Client: The target is a lipocalin-like domain-containing protein from Flavobacterium: MKKQILTLGAAALLLASCSSDDNGSSSIDQSLLHKKWYYVSYEVGGQNFPYDDHEACGKDYIELKADGTVRDVDVSDCEEVVDQYNYTVDGNTITLSLAGVTRTGKVLKLTGNTLQVEATFDFDGDGTAEVVKENYTSIQ

The starting nanobody is: DVQLQASGGGSVQAGGSLRLSCVASQNLSSLDSIGWYRQVPGSQRERVALIIEGRTLYAGSVEGRFTISRDNAKNSIYLQMNNLKPEDSAVYYCRASRFGYYWGQGTQVTVSS

This is the structural model for those sequences.
């Protein structure tokens, strides 16, 4: 059984209500974003859920490119299945878009090898939005 | 965990029609997206049609010929494929997204000239 994993790129683009009070958002160094980000885990309700569906032939990842595109890569049956979106950054907020559908996430951590993004949406399908943190690494 | 059952493939002559079905194990409203991908041997799977946030998206090569639809009461999506061409021959898969990716088994579509 595959664990439920919420990812910036693996989920459909949802219109998430941002609940954070952002009166003075800081900017991030966008050059650090431009790499492959492999799924690691997500955190919700104080619990951490690892991404545990490793295939021997490759890991799932997102790749943010300097030209404003993102590749969302699902490795299935040892083949990459790629979906492409667009993204923009405003302060510390990443917005993914596909054909007018958008999803936003707030960058909480960004280093040369670590990306953590926070989003708010109905994680468990009960009609109530939850705060979810998604953890990524650039280290394969 | 989302389980998907795809069906409806077969052989047709060019210009013909087929309808694919995919039944999900969960309410469609609990999915982030659901849609159809296809694969020709030696190539990657590619997106054909997608339902996301109440919108439908199509690959350019099928727009105007294929229609994706859903029946929430039956937890099912459909791909109506009209005016089929030999280049539409492929294995078709449905995929759902909900905190990960879930694939149905493939169903072969063969379009002969």
């Amino acid at each position: 059984m595959k664990k439920q994993i919420l990812t910036l790129g693996a989920a459909a683009l949802l219109l998430a209500s941002c609940s954070s009070d952002d009166n003075g958002s800081s900017s991030i160094d966008q050059s650090l974003l431009h790499k492959k980000w492999y799924y690691v885990s997500y955190e919700v309700g104080g619990q951490n859920f690892p991404y545990d569906d490793h295939e021997a032939c490759g890991k799932d990842y997102i790749e943010l490119k300097a030209d404003g595109t993102v590749r969302d890569v699902d490795v299935s049956d040892c083949e990459e299945v790629v979906d492409q979106y667009n993204y923009t950054v405003d302060g510390n907020t990443i917005t993914l878009s596909l054909a007018g559908v958008t999803r936003t996430g707030k960058v909480l951590k960004l280093t040369g090898n670590t990306l953590q993004v926070e989003a708010t949406f109905d994680f468990d399908g009960d009609g109530t939005a939850e705060v979810v943190k998604e953890n990524y690494t650039s280290i394969q | 965990d989302v389980q998907l059952q795809a069906s409806g493939g077969g052989s047709v002559q060019a210009g013909g029609s087929l309808r694919l079905s995919c039944v999900a194990s969960q309410n469609l409203s609990s999915l982030d997206s659901i849609g159809w991908y296809r694969q020709v041997p030696g190539s990657q799977r590619e997106r054909v049609a997608l339902i996301i946030e109440g919108r439908t998206l199509y690959a350019g090569s099928v727009e105007g010929r294929f229609t994706i639809s859903r029946d929430n009461a039956k937890n099912s999506i459909y791909l109506q494929m009209n005016n089929l061409k030999p280049e539409d021959s492929a294995v078709y898969y449905c995929r759902a997204s909900r905190f990960g990716y879930y694939w149905g088994q493939g169903t072969q579509v063969t379009v002969s000239s």

Consultant: All structures and outcomes here are computed predictions, with nothing measured in a lab.

Client: Numbering each chain sequentially, what do the nanobody mutations S30I and S97T do?

Consultant: The modelled interface improves, and this mutant becomes the baseline. In CDR1, Ile30 grazes target Gly125, while in CDR3, Thr97 gives up serine's faint contact with target Ala10. The gain may be indirect: binder Ile52 now packs on target Val101, binder Glu53 forms a salt bridge with target Arg103, and binder Tyr101 settles against target Asp72. Neither mutation can be credited alone.

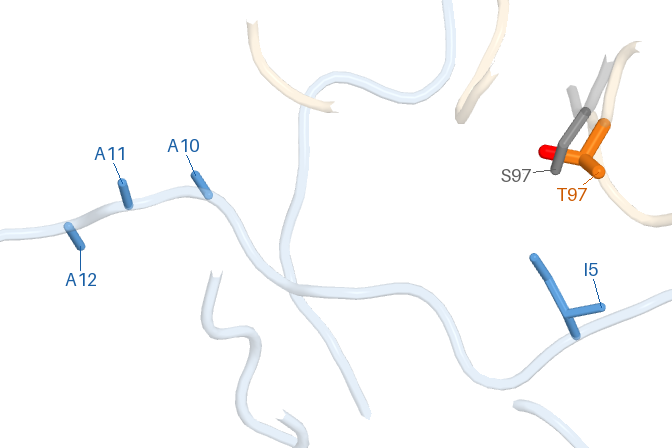
S97T near target Ile5, Ala10 and Ala11, with the old side chain gray, the new one orange and target residues blue. Each close-up shows one of several predicted models, with close polar atoms joined by dashes; the description keeps to bonds found in a majority of the models.

Client: What about L50F with F99Y?

Consultant: That mutant is expected to be a weaker binder. Phe50 in CDR2 packs on target Leu98, which leucine only brushed. In CDR3, Phe99 lay against target Tyr42, Phe121 and Phe123, but Tyr99 leaves both phenylalanines and hydrogen-bonds to the backbone of target Ser41. The hydroxyl may draw the ring out of a favorable hydrophobic site.

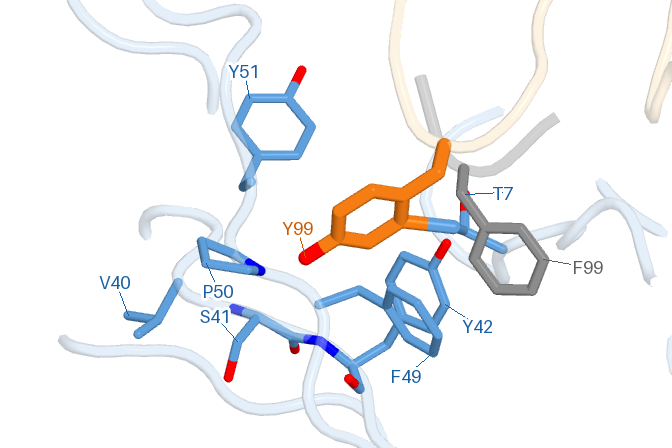
F99Y with target Thr7, Ser41, Tyr42 and Tyr51.

Client: And R98M with G100L, both in CDR3?

Consultant: The modelled interface deteriorates sharply, leaving no reliable pose. Methionine cannot replace Arg98's hydrogen bond to the backbone of target Phe123. Gly100 had no steady contact, but leucine could crowd or stiffen the loop.

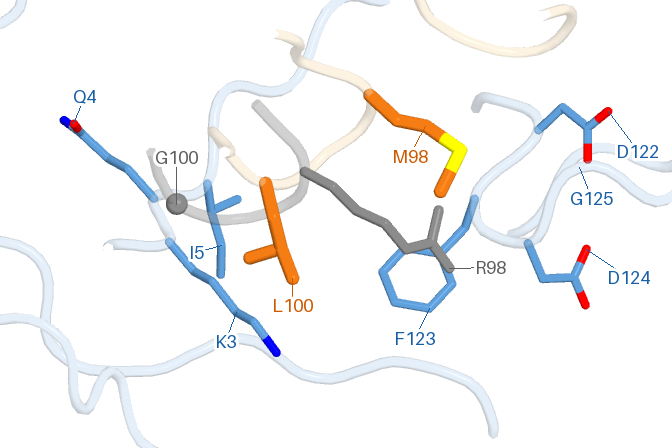
R98M and G100L near target Asp122, Phe123 and Asp124.

Client: How does T97L with Y101G fare?

Consultant: A much weaker binder is expected, with no convincing placement. Thr97 had no lasting contact, whereas binder Tyr101 hydrogen-bonded to target Asp72 and packed on it and Asp74. Removing that ring and hydroxyl is the likelier cause.

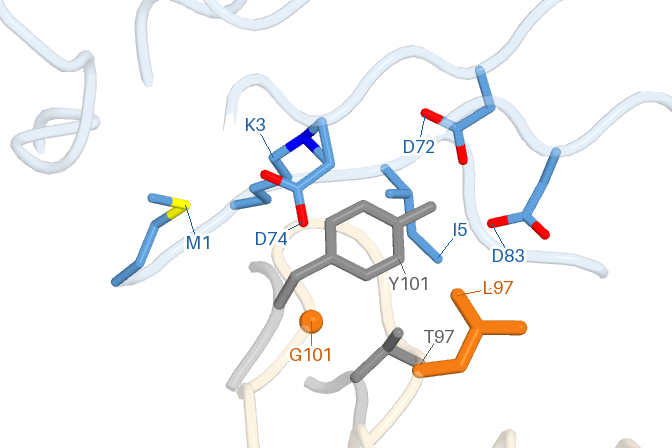
Y101G and T97L, laid onto the baseline pose, near target Asp72, Asp74 and Asp83.

Client: Suppose we combine L57M and Y101N?

Consultant: The modelled interface deteriorates severely, and the pose becomes uncertain. Methionine could plausibly mimic Leu57's packing from CDR2 on target Leu98 and Ala99. Asparagine can hydrogen-bond, but is probably too short to cover target Asp72 and Asp74 as tyrosine does.

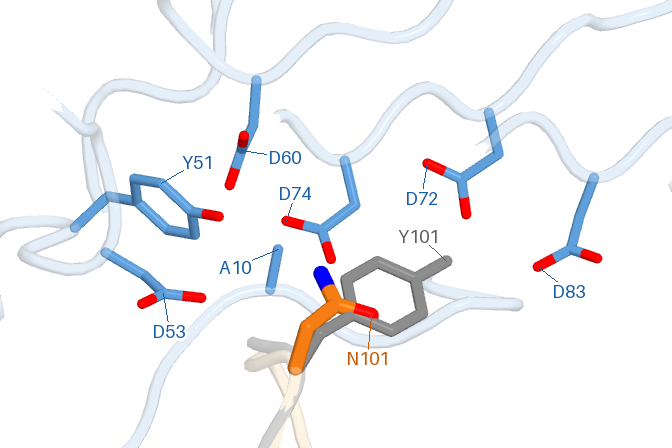
Y101N with target Asp60, Asp72 and Asp74.

Client: What happens with S29T and L57F?

Consultant: This pair is expected to bind more weakly. Position 29 in CDR1 has no steady contact either way, and Phe57 packs on target Leu98 and Ala99 just as leucine did. The contacts don't explain the decline.

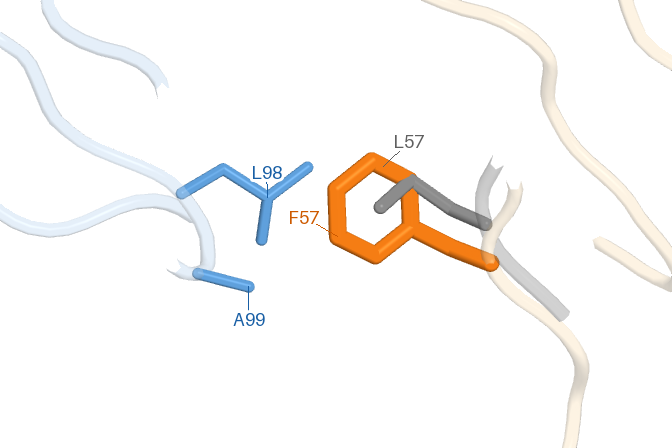
L57F beside target Leu98 and Ala99.

Client: And R95T with Y102R in CDR3?

Consultant: Expect a far weaker binder, with no dependable pose. Threonine removes Arg95's salt bridge to target Asp83, on an acidic stretch of strands that suits a positive charge. Tyr102 only skimmed target Lys2, though an arginine there might be repelled.

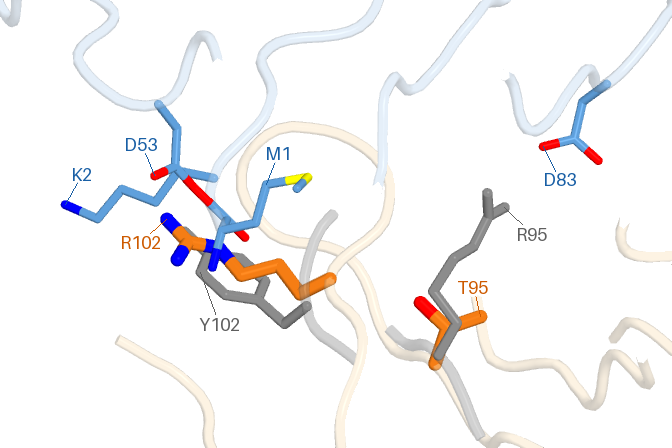
Y102R and R95T, laid onto the baseline pose, near target Lys2 and Asp83.

Client: In CDR2, what do I52R and E53Y do?

Consultant: The modelled interface deteriorates greatly, and no pose is trustworthy. Both original residues packed on target Val101, and Glu53 paired with target Arg103. The mutant removes that negative charge and adds a positive one nearby, probably a poor match for the target's arginine.

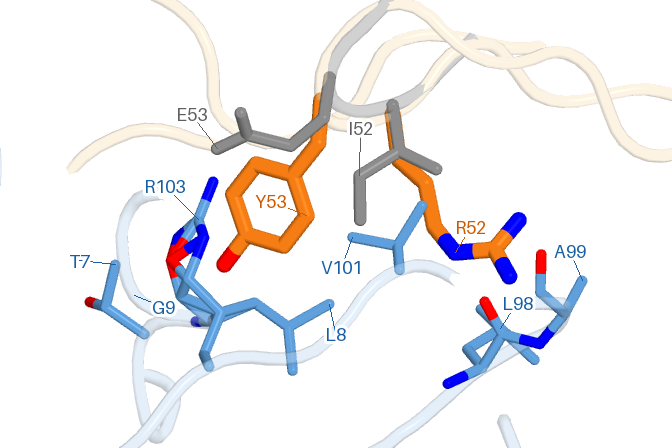
E53Y and I52R, laid onto the baseline pose, near target Val101 and Arg103.

Client: What about I52T and E53D at the same positions?

Consultant: This mutant is also expected to be a much weaker binder, without a clear pose. Aspartate keeps the charge but has less reach toward target Arg103, and threonine offers target Val101 less hydrophobic surface. Charge alone seems insufficient.

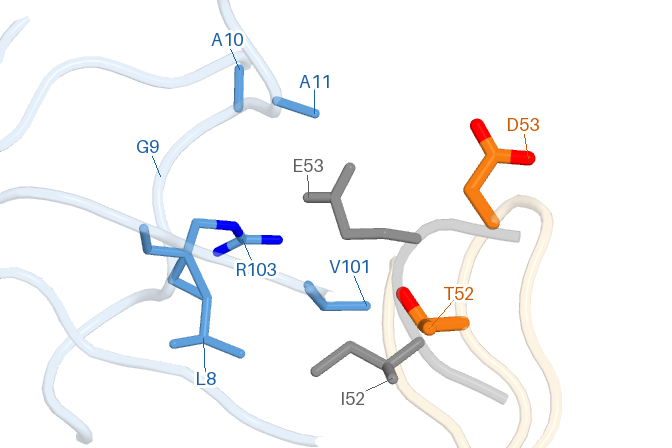
E53D and I52T, laid onto the baseline pose, near target Val101 and Arg103.

Client: How about L50Y with R95E?

Consultant: The modelled interface deteriorates drastically, with no credible pose. Leu50 made only glancing contact with target Leu98. Glu95 puts a negative charge where arginine paired with target Asp83, so repulsion is a likely contributor.

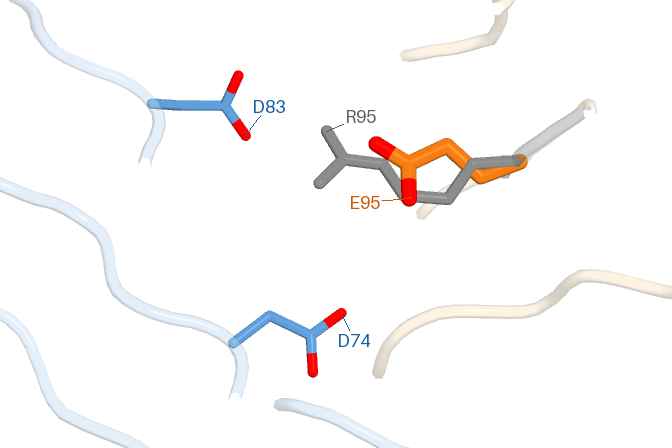
R95E, laid onto the baseline pose, near target Asp74 and Asp83.

Client: And Y101D with Y102V?

Consultant: Binding is predicted to be far weaker, and the nanobody has no settled position. Tyr102 had little contact with target Lys2 to lose. Asp101 removes the ring lying on target Asp72 and Asp74 and probably repels both.

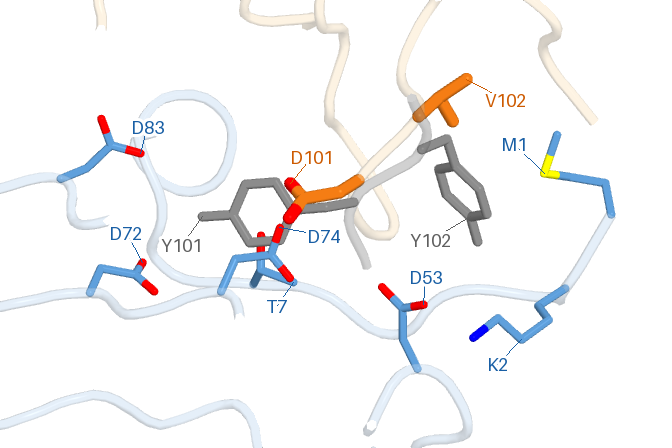
Y101D and Y102V near target Lys2, Asp72 and Asp74.

Client: What comes of F99W and G100Q?

Consultant: The modelled interface deteriorates. Trp99 keeps target Phe121 and Phe123 but trades Tyr42 for Gln4 and Val132, and Gln100 adds contact with target Asp53. Meanwhile, binder Ile52 loses its packing on target Val101, as does binder Tyr101 on target Asp72. The added bulk may unseat these neighboring contacts.

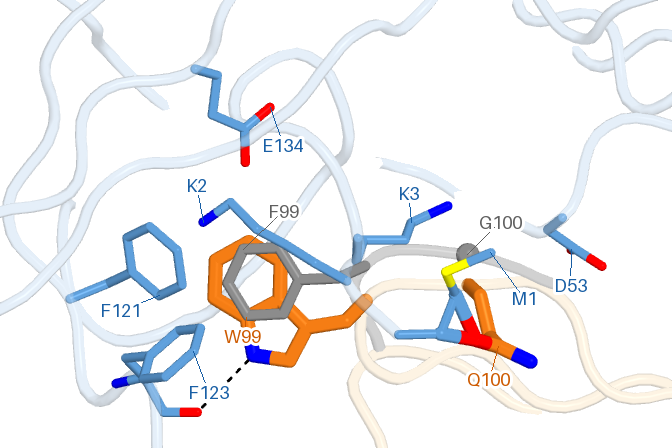
F99W and G100Q with target Asp53, Phe121 and Phe123.

Client: Then R98Y with Y101L?

Consultant: A far weaker binder is expected, with no reliable pose. The mutant replaces both Arg98, which bonded to target Phe123's backbone, and Tyr101. Leucine cannot hydrogen-bond to target Asp72, and a purely hydrophobic side chain probably suits that acidic patch poorly.

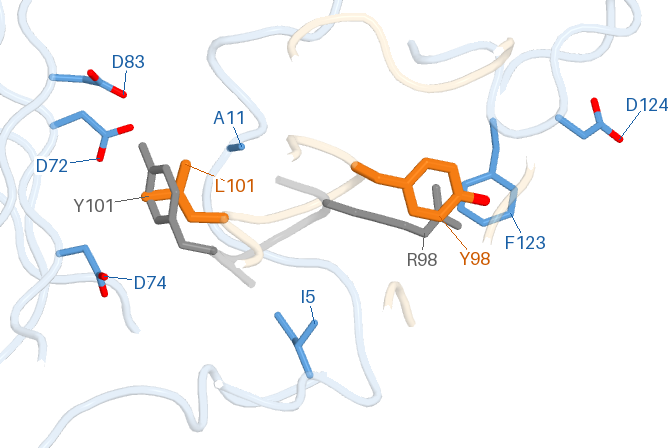
Y101L and R98Y near target Asp72, Asp74 and Phe123.

Client: What do S33T and L57E do?

Consultant: The modelled interface improves, making this the new baseline. Position 33 in CDR1 has no steady contact before or after. Glu57 keeps target Ala99 but releases Leu98, and as the pose shifts, binder Leu50 packs on that leucine instead. The benefit may come from this reseating, though the two mutations' shares are unknown.

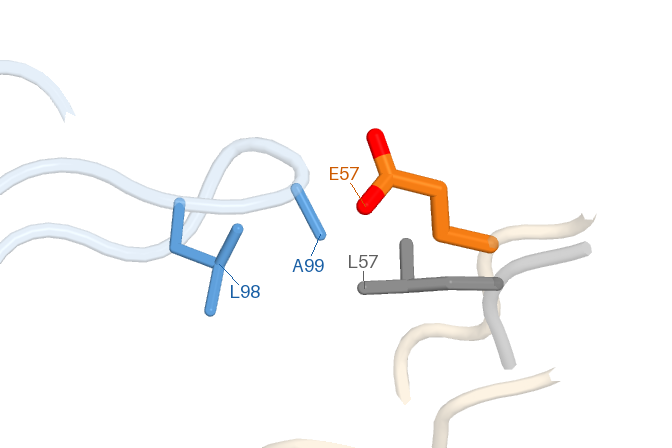
L57E beside target Leu98 and Ala99.

Client: And R55K with R98L?

Consultant: The modelled interface is essentially unchanged, so the baseline stays. In CDR2, Lys55 keeps arginine's packing on target Val101 but loses its hydrogen bond to target Gly100's backbone. Binder Leu98 swaps the bond to target Phe123 for packing on target Leu6 and Phe121, which may compensate. Arg98 therefore looks replaceable, at least here.

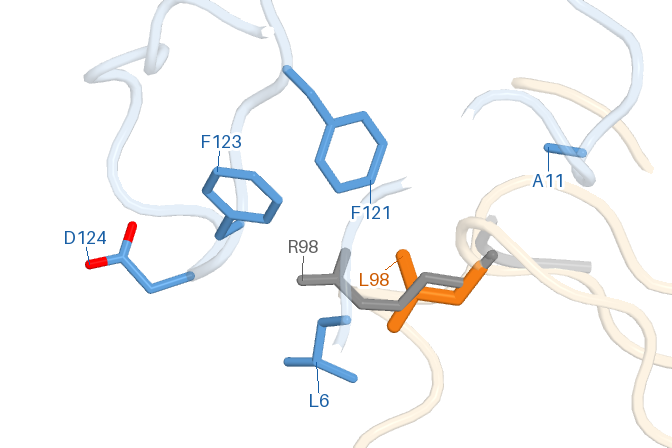
R98L with target Leu6, Phe121 and Phe123.

Client: What if R98L comes with G54D instead?

Consultant: That combination is expected to be a weaker binder. Position 54 in CDR2 makes no steady contact as either residue, but the pose is different, with binder Leu98 leaving the region of target Phe123 for Val101. Since R98L was tolerated alongside R55K, suspicion falls on G54D, perhaps through lost backbone flexibility.

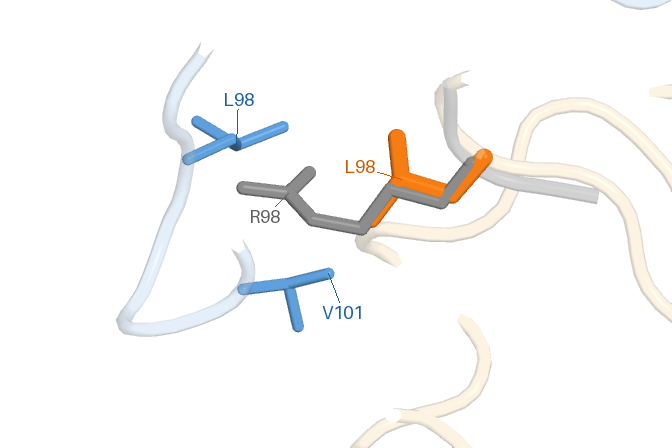
R98L near target Leu98 and Val101, with the old binder laid onto the new pose.

Client: How do I52Y and Y102I fare?

Consultant: The modelled interface deteriorates steeply, with no convincing pose. In this baseline, Ile52 packs on target Val101 and Arg103, while Tyr102 just grazes target Gln4. Tyrosine may be too bulky for isoleucine's place.

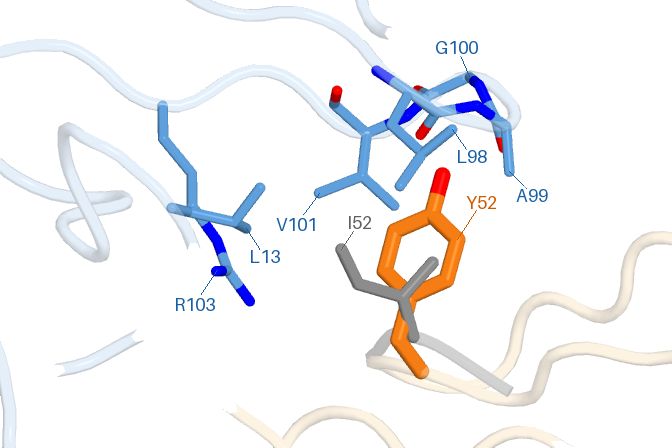
I52Y, laid onto the baseline pose, near target Val101 and Arg103.

Client: And F99R with Y101G?

Consultant: This mutant is expected to bind more weakly. Phe99 packed on target Gly9, Tyr42, Phe121, Phe123 and Glu134, whereas Arg99 holds only Phe123, adding a hydrogen bond to its backbone. Gly101 loses all of tyrosine's contacts, including hydrogen bonds to target Tyr39 and Asp72. The pose shifts, and binder Asp32 loses its salt bridge to target Arg103. The contacts don't explain why the decline is milder than with the earlier Y101G mutant.

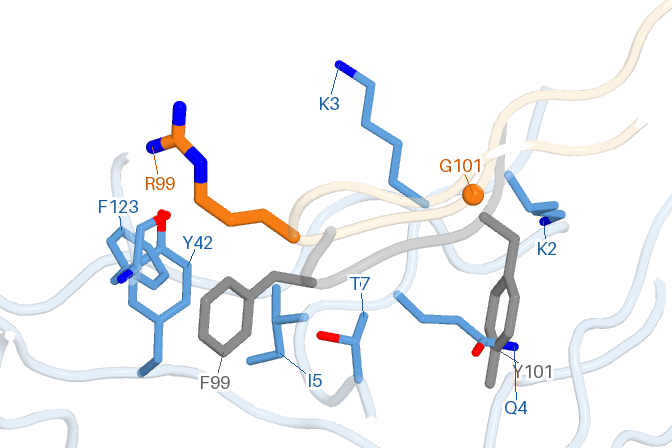
F99R and Y101G near target Tyr42 and Phe123.

Client: Which design is best overall?

Consultant: The one carrying S30I, S33T, L57E and S97T. It is expected to be a much stronger binder than the start, though its modelled interface is only moderately confident: DVQLQASGGGSVQAGGSLRLSCVASQNLSILDTIGWYRQVPGSQRERVALIIEGRTEYAGSVEGRFTISRDNAKNSIYLQMNNLKPEDSAVYYCRATRFGYYWGQGTQVTVSS

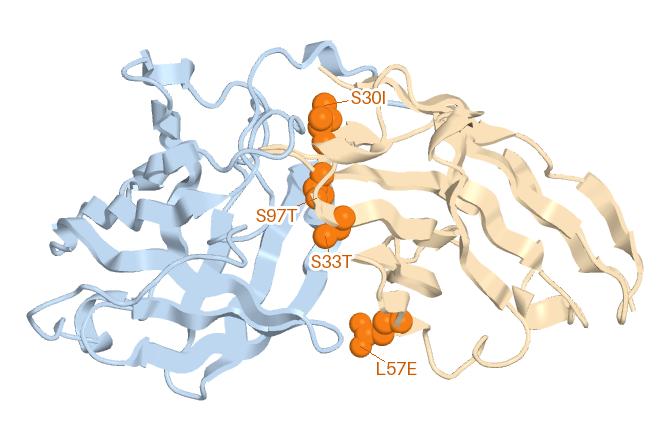
The final complex, with the target pale blue, the binder pale orange and side chains that differ from the start as orange spheres.

Client: So what does this target want from a binder?

Consultant: The predictions favor positive charges and hydrogen-bond donors against its acidic strands. Binder Arg95 pairs with target Asp74 and Asp83, and binder Tyr101 bonds to target Tyr39 and Asp72. The framework's Tyr37, Gln39, Gln44, Arg45, Arg47 and Trp103, none of them varied, bind along the target's stretch from Asp74 to Asp83.

They also favor phenylalanine at binder position 99, among target Tyr42, Phe121 and Phe123. Around target Val101 and Arg103, they prefer a medium-sized hydrophobic residue and acidic partners, supplied by binder Ile52, Glu53 and Asp32. Binder Leu50 and Glu57 cover target Leu98 and Ala99, and positions 55 and 98 allow some latitude.

They argue against acids facing the target's aspartates, replacing binder Arg95 or Tyr101, resizing binder residues 52 and 53, and filling in binder Gly54 or Gly100. Because the mutations all came in pairs, each single-position preference remains an inference.